A phenylalanine side chain reaches out from a strand of the bacterial protein GlcG, our target. Beside it runs a helix that mixes acidic, polar and hydrophobic residues, and a 93-residue minibinder is modelled against both.

Target sequence: MQSSLDLGEDEARLAIDACVAELKARKKTGSVAVADRHGELVGLLRMNGAGLATATIATNKVYTSSRLRQASGDLGRAAAEGGWDVHYHGDARYLGWEGGAPVFYRGDCVGSVAVSGLTGEEDFEIAQIGVTAILNSLD

Starting binder: SKKKRKKYIKKLVKVLSKLGGKGVSYKEVAKDVKGATEKELKLTVKIVKEIIKKNKKYTAKEVFKYVDKNTKNPSLQTNVAGAIFILLKRASQ

Predicted starting complex, target first:
């Protein structure tokens, strides 16, 4: 038997609030997703005015980031550089678009945060603000 | 150690104060990096000093560039970048 730490609803609320606050400060909209260590969705918020596709994209970014324990954009870069396709994983939920960030707690990936709706670089920056909000809440 | 952590936070306050933000205090900076390990905090201090030495303003691209230059460890990259963004935003207000 194994025990492990996963992001829960409290961490998801903290990350979503931090990311939404930053999106609002920039006068932008988007979707924010949080997944557990298995890549399963814990929380999702699509802001009013965000494109409908952003909810699915953010969900797939956290799926990718948690399961691979890396930024979702790192997968896309590896595929492009290596001449292969992210779908070679045989799972349609993998997405190589920038904006998903893993949460590392004491060396373990406990989940991930993602934003969709801005540029990939901006999505990733804001997602990492959410990661820091989670880490600052943990002891 | 608690003493090393306090020293790193004091260094952050000193360097971030150069940007002129009203919210740069020991209490606020300590809160911003509460979740950082000692290794992450040490690295955050190093990178923030590098960024401020070169620029009074920063972009996400520049932050990512300096983080990547200083570490290839994905855990350190993510955790440190997030802390830097919050700290620089506070210091720029």
């Amino acid at each position: 038997m194994q025990s492990s730490l996963d992001l829960g609803e409290d961490e998801a609320r903290l990350a979503i609030d931090a990311c939404v606050a930053e999106l609002k400060a920039r006068k932008k909209t988007g979707s924010v997703a949080v997944a557990d260590r298995h890549g399963e969705l814990v929380g999702l918020l699509r802001m009013n005015g965000a494109g409908l596709a952003t909810a699915t994209i953010a969900t797939n970014k956290v799926y990718t980031s948690s399961r691979l324990r890396q930024a979702s954009g790192d997968l896309g870069r590896a595929a492009a550089e290596g001449g292969w396709d992210v779908h070679y994983h045989g799972d349609a939920r993998y997405l190589g678009w920038e904006g998903g960030a893993p949460v590392f707690y004491r060396g373990d990936c406990v989940g991930s945060v993602a934003v969709s709706g801005l540029t990939g670089e901006e999505d990733f920056e804001i997602a990492q603000i959410g990661v820091t909000a989670i880490l600052n809440s943990l002891d | 150690s608690k003493k090393k952590r306090k020293k790193y936070i004091k260094k952050l306050v000193k360097v971030l104060s150069k940007l002129g933000g009203k919210g740069v205090s020991y209490k606020e900076v300590a809160k911003d990096v509460k979740g950082a390990t000692e290794k992450e905090l040490k690295l955050t201090v190093k990178i923030v000093k590098e960024i401020i030495k070169k620029n009074k303003k920063y972009t996400a691209k520049e932050v990512f560039k300096y983080v990547d230059k200083n570490t290839k460890n994905p855990s350190l990259q993510t955790n440190v970048a997030g802390a830097i963004f919050i700290l620089l935003k506070r210091a720029s207000q």

At the start, the binder's fifth helix spans the site, from that phenylalanine, Phe104, to the target's Glu22. Its fourth helix rests against target Glu121, Phe124 and Glu125, while the end of its second helix and the following loop meet target Asn136. All structures and binding effects described here are computed predictions, and none has been measured in an experiment.

## Position 75

What happens when S75E puts a longer, acidic side chain on the binder's fifth helix? Computed binding goes up. Binder Ser75 lies against target Phe104, and Glu75 keeps that contact while adding a hydrogen bond to the backbone of target Gly107. The extra length probably lets the carboxylate reach a loop that serine cannot. S75E is carried forward.

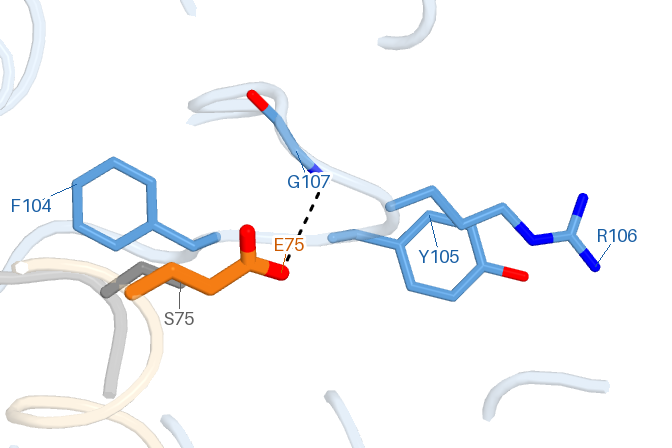
S75E, with the old side chain in gray, the new one in orange, and target Phe104, Tyr105, Arg106 and Gly107 in blue. These views use one predicted model apiece and draw its polar contacts as dashes; a bond that most other predictions lack is treated as absent in the text.

## Positions 78 and 85

How does the same helix take T78M together with F85L? The pair is predicted to impair binding. Binder Thr78 only grazes the target, whereas Met78 settles against target Ala101, Pro102, Phe104 and Phe124. Meanwhile, binder Phe85 covers target Glu125, Gln128 and Ile129, and Leu85 retains only Glu125. Either replacement could be responsible, and neither is kept.

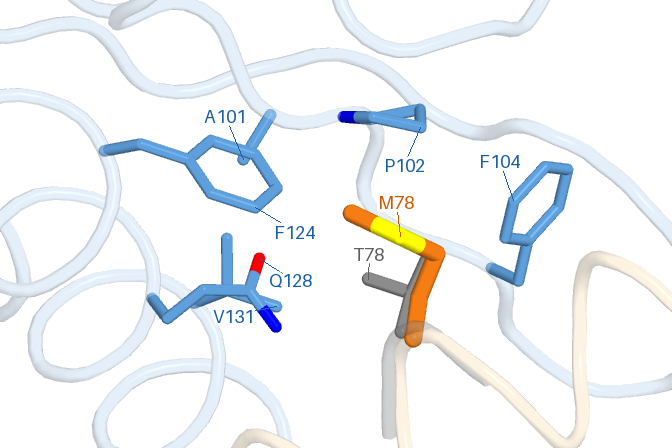
T78M among target Ala101, Pro102, Phe104, Phe124, Gln128 and Val131.

## Positions 83 and 85

What if F85L is paired with A83Y instead? This variant is predicted to improve binding. On the fifth helix, binder Ala83 hardly reaches target Thr132, but Tyr83 rests against it. Binder Leu85 again gives up target Gln128 and Ile129, and contacts shift elsewhere, with binder Phe64 and Thr78 now engaging Gln128. The tyrosine's broad ring plausibly helps, although it is never tested alone. Both replacements enter the best design so far.

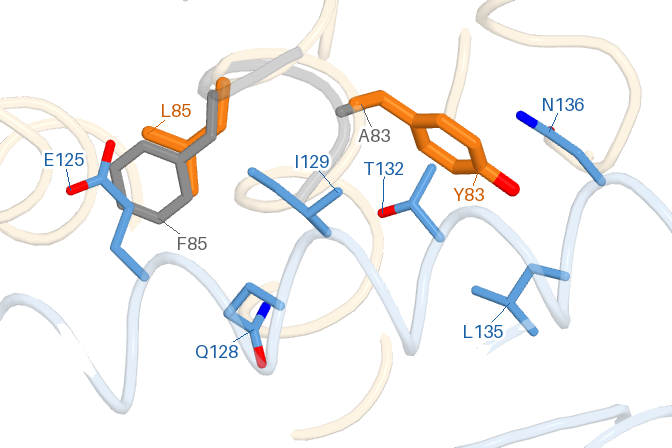
A83Y and F85L beside target Glu125, Gln128, Ile129 and Thr132.

## Position 82

What does G82T do in the middle of the binder's fifth helix? Computed binding drops sharply. Binder Gly82 lightly brushes target Gln128 and Thr132, and with threonine there the complex cannot be modelled reliably. A likely explanation is that the two helices pass too close to admit a side chain, so a residue with little contact can still matter. Glycine stays.

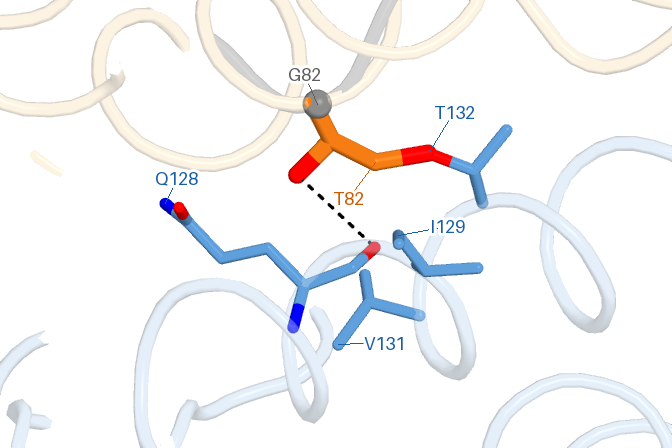
G82T near target Gln128, Ile129, Val131 and Thr132.

## Position 78

Does exchanging a hydroxyl for an amide, through T78N, make a difference? The replacement is predicted to be roughly neutral. Binder Thr78 now touches target Phe104 and makes a backbone hydrogen bond with target Gln128. Asn78 engages both and also hydrogen-bonds to the backbone of target Pro102. The added bonding may only repay the cost of taking water away from the amide. Thr78 remains in the best design so far.

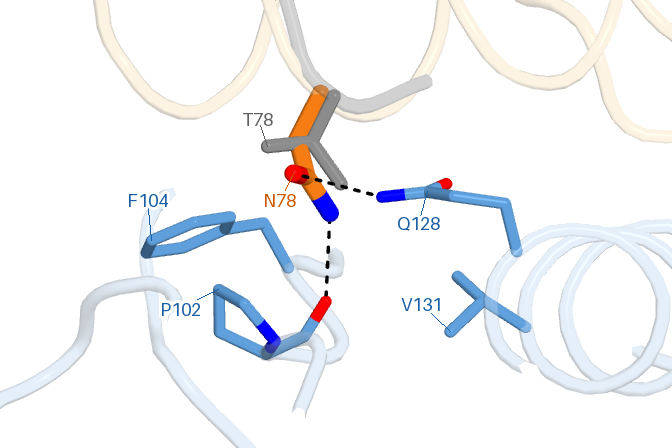
T78N with target Pro102, Phe104, Gln128 and Val131.

## The charge at position 75

What follows when E75Q removes the charge but keeps the shape? It is predicted to destabilize the complex. In the best design so far, binder Glu75 hydrogen-bonds to the backbone of target Arg106 and Gly107. Gln75 keeps the Gly107 bond and the contact with target Phe104, but loses Arg106. A carboxylate accepts hydrogen bonds on both oxygens, which probably suits neighbouring backbone NH groups better than an amide does. Glu75 is retained.

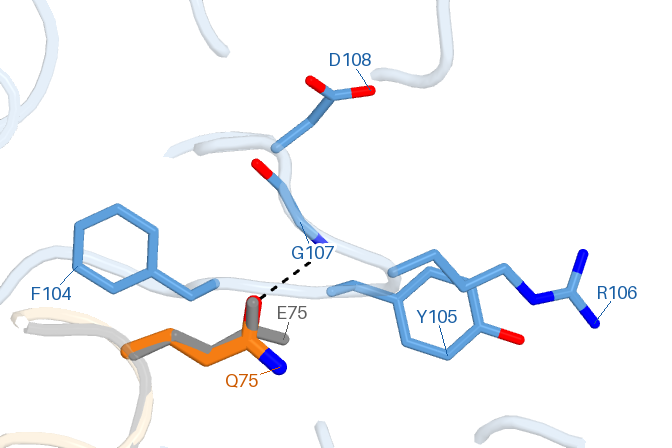
E75Q beside the target segment from Phe104 to Asp108.

## Positions 32 and 85

How do D32N in the second helix and L85E in the fifth fare together? Computed binding goes down. Binder Asn32 makes a backbone hydrogen bond with target Asn136, just as Asp32 does. Binder Leu85 leans on target Glu125, but Glu85 scarcely meets it, and binder Phe64 and Ile86 also lose packing. Repulsion between the glutamates is a reasonable suspect, though the pairing leaves that unproven. The variant is set aside.

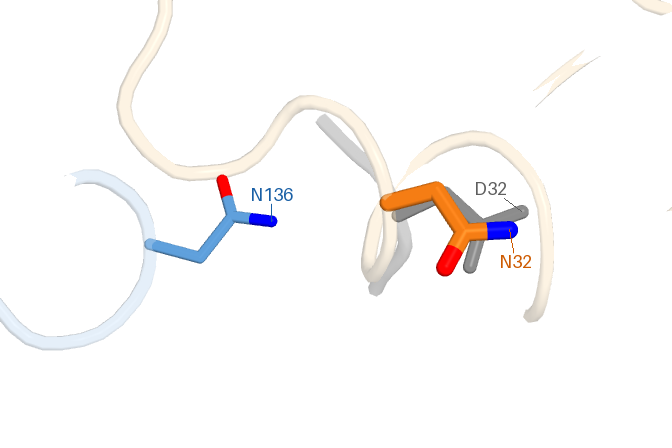
D32N next to target Asn136.

## Positions 34, 61 and 81

What comes of combining K34L in a loop, K61Y in the fourth helix and A81H in the fifth? The combination is predicted to be deleterious. Binder Leu34 preserves the lysine's contacts with target Asn136. Where binder Lys61 and Ala81 make little contact, Tyr61 engages target Glu98 and Glu121, and His81 meets target Phe124. However, binder Phe64 loses target Phe124 and Gln128. The new contacts may come at the expense of better ones, and none of these replacements is kept.

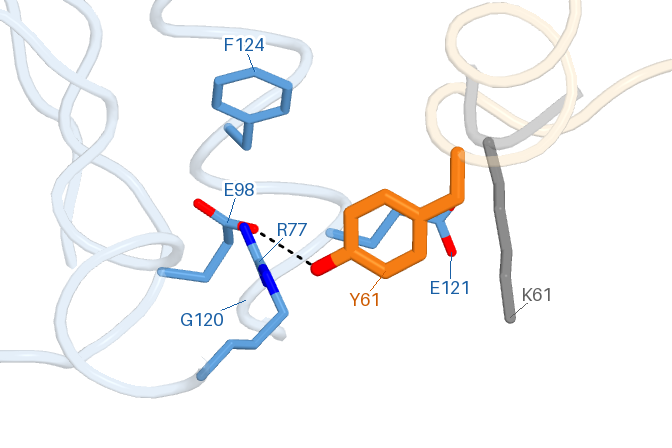
K61Y with target Arg77, Glu98, Glu121 and Phe124.

## Positions 60, 78 and 85

And what of A60L in the fourth helix, combined with T78N and L85F in the fifth? Computed binding rises greatly. Binder Ala60 touches only target Glu125, while Leu60 spreads across Phe124, Glu125 and Gln128. The restored binder Phe85 reaches target Ile129 as well as Glu125, and binder Asn78 keeps the threonine's contacts.

Since T78N alone is about neutral in the earlier variant, the larger hydrophobic side chains are the likelier source of the gain, though their shares cannot be separated. Even polar residues such as glutamate and glutamine offer carbon stems to pack against. All three replacements are carried forward.

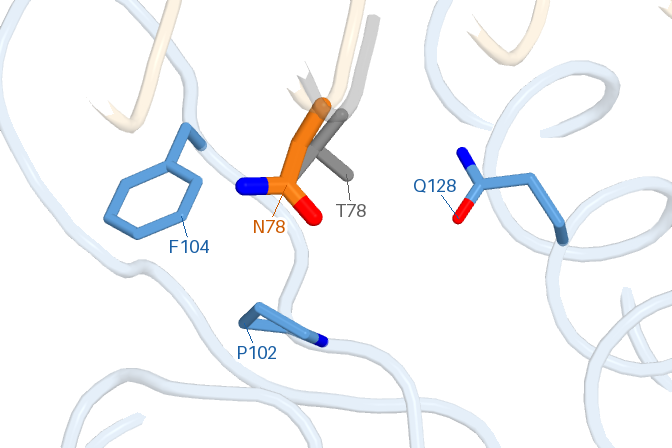
T78N alongside target Pro102, Phe104 and Gln128.

## Position 75 in a new setting

How does E75Q behave in this updated binder? Once more it is predicted to impair binding. Binder Gln75 holds on to target Phe104 and Gly107 but lacks the glutamate's bond to the backbone of target Arg106. Seeing the same loss in two settings strengthens the case for a carboxylate, and Glu75 stays.

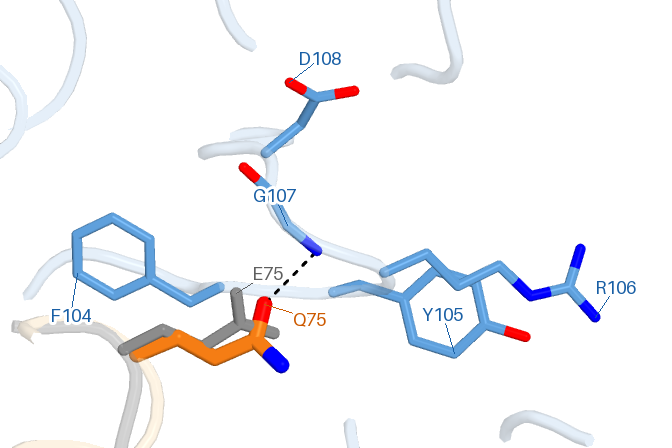
E75Q with target Phe104, Arg106, Gly107 and their neighbours.

## Position 89

What is the effect of K89H, toward the end of the fifth helix? Computed binding is essentially unchanged. Binder Lys89 forms a salt bridge with target Glu22, and His89 substitutes a hydrogen bond and packing with the same residue. These appear to be comparable ways of meeting the acid. The best design so far keeps lysine.

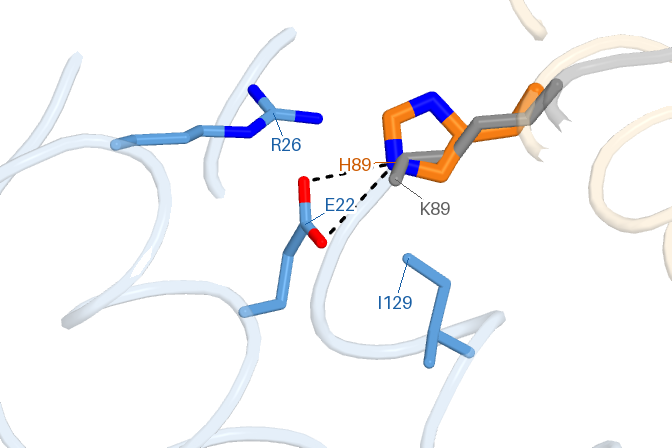
K89H near target Glu22, Arg26 and Ile129.

## Position 86

How does the fifth helix respond to I86R? The replacement is predicted to destabilize the complex severely. Binder Ile86 sits against target Thr132, whereas the arginine variant yields no dependable bound arrangement. A long, charged side chain probably fits poorly where a compact hydrophobic one lies against the target helix. Ile86 is retained.

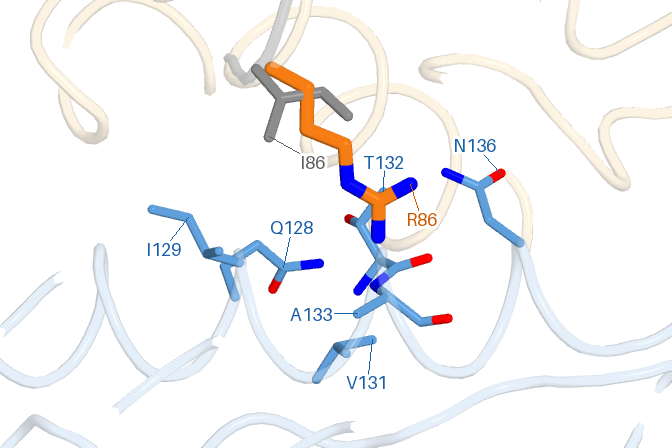
I86R laid onto the earlier design's pose, with target Ile129, Thr132, Ala133 and Asn136.

## An aromatic at position 82

What happens when G82W offers the target a broad ring system? It is predicted to be strongly deleterious. Binder Gly82 skims target Gln128 and Thr132, and with tryptophan the binder has no trustworthy placement. Like the threonine result, this suggests a lack of room between the helices. The variant is dropped.

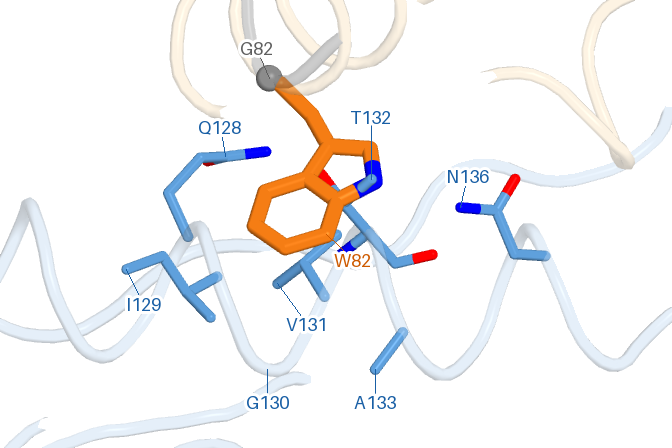
G82W laid onto the earlier design's pose, with target Gln128, Ile129, Val131 and Thr132.

## Positions 60, 78 and 86

Where do L60A, N78Q and I86L together leave the design? Computed binding falls a long way. Binder Ala60 touches target Glu121 but gives up the leucine's whole patch. Binder Leu86 makes only glancing contact with target Thr132, where isoleucine packs, and binder Phe85 loses target Ile129. Binder Gln78 keeps the asparagine's contacts, adding target Pro102 and further bonding to Gln128. Lost hydrophobic packing probably outweighs those additions, but no single replacement can be blamed, and none is kept.

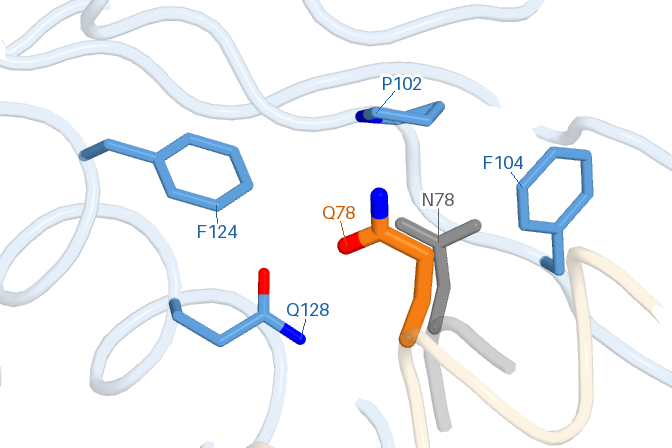
N78Q among target Pro102, Phe104, Phe124 and Gln128.

## Positions 82 and 86

What do G82E and I86V, one helical turn apart, do as a pair? They are predicted to impair binding heavily, and the binder adopts a different pose. Binder Gly82 lies by target Gln128 and Thr132, but Glu82 instead hydrogen-bonds to target Ser116 and touches Gly117. Binder Val86, unlike isoleucine, has no consistent partner. The new contacts likely reflect displacement from the original site, and the pair is not carried forward.

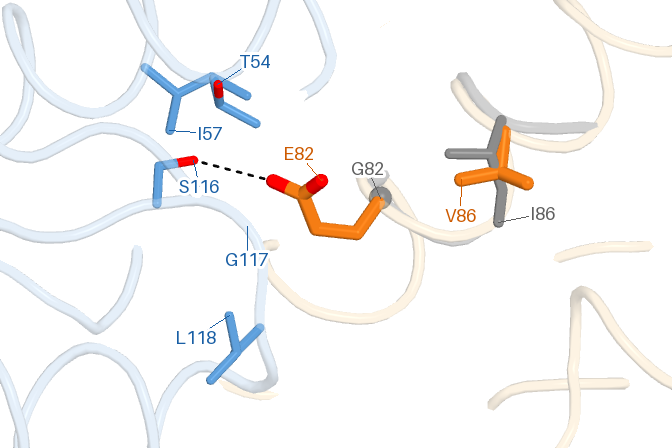
G82E and I86V, with the old binder laid onto the new pose near target Thr54, Ile57, Ser116, Gly117 and Leu118.

## Positions 79, 82 and 85

How does the fifth helix fare with N79F, G82S and F85K? Computed binding goes down steeply, and no reliable pose emerges. In the best design so far, binder Asn79 hydrogen-bonds to the backbone of target Phe104 and touches Leu135. A phenylalanine side chain cannot make that bond, serine may crowd the glycine's space, and lysine lacks the ring that covers target Glu125 and Ile129. Any of these could contribute, and the variant is set aside.

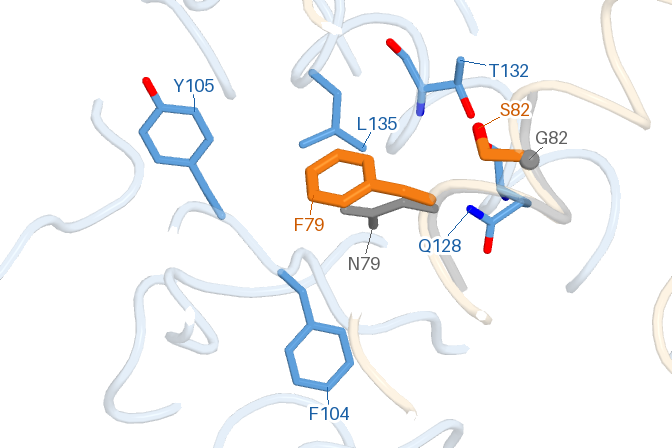
N79F and G82S laid onto the earlier design's pose, with target Phe104, Tyr105, Gln128, Thr132 and Leu135.

## What GlcG asks of a binder

The best design overall carries A60L, S75E, T78N and A83Y, and is predicted to bind far better than the start.

Its sequence: SKKKRKKYIKKLVKVLSKLGGKGVSYKEVAKDVKGATEKELKLTVKIVKEIIKKNKKYTLKEVFKYVDKNTKNPELQNNVAGYIFILLKRASQ

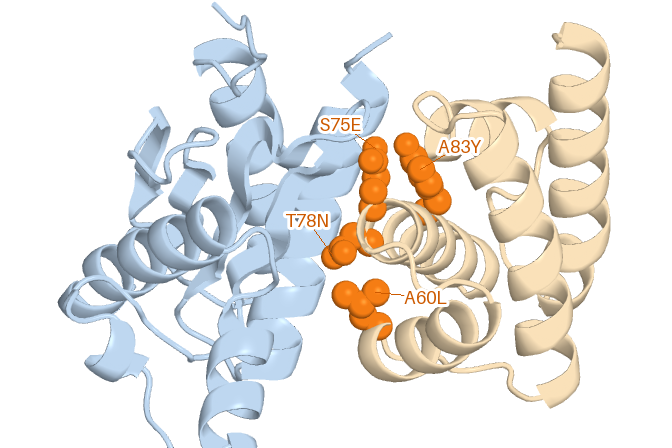
The whole final complex, with the target in pale blue, the binder in pale orange and side chains that differ from the start as orange spheres.

The predictions favor hydrophobic cover along the target helix: binder Leu60 and Phe64 at target Phe124, binder Phe85 over target Glu125 and Ile129, and binder Tyr83 and Ile86 at target Thr132. Support for Leu60, Tyr83 and Phe85 comes only from combined replacements. Amid these side chains, binder position 82 is best left as glycine.

Around that core, the models favor binder Glu75 facing the backbone of target Arg106 and Gly107. They also retain hydrogen bonds from binder Asn79 to target Phe104, and from binder positions 32, 34 and 35 to target Asn136. Binder position 78 accepts threonine or asparagine, and position 89 lysine or histidine. The predictions argue against a side chain at 82, arginine at 86, glutamine at 75 and, less certainly, a charge at 85 or new contacts that disturb existing packing.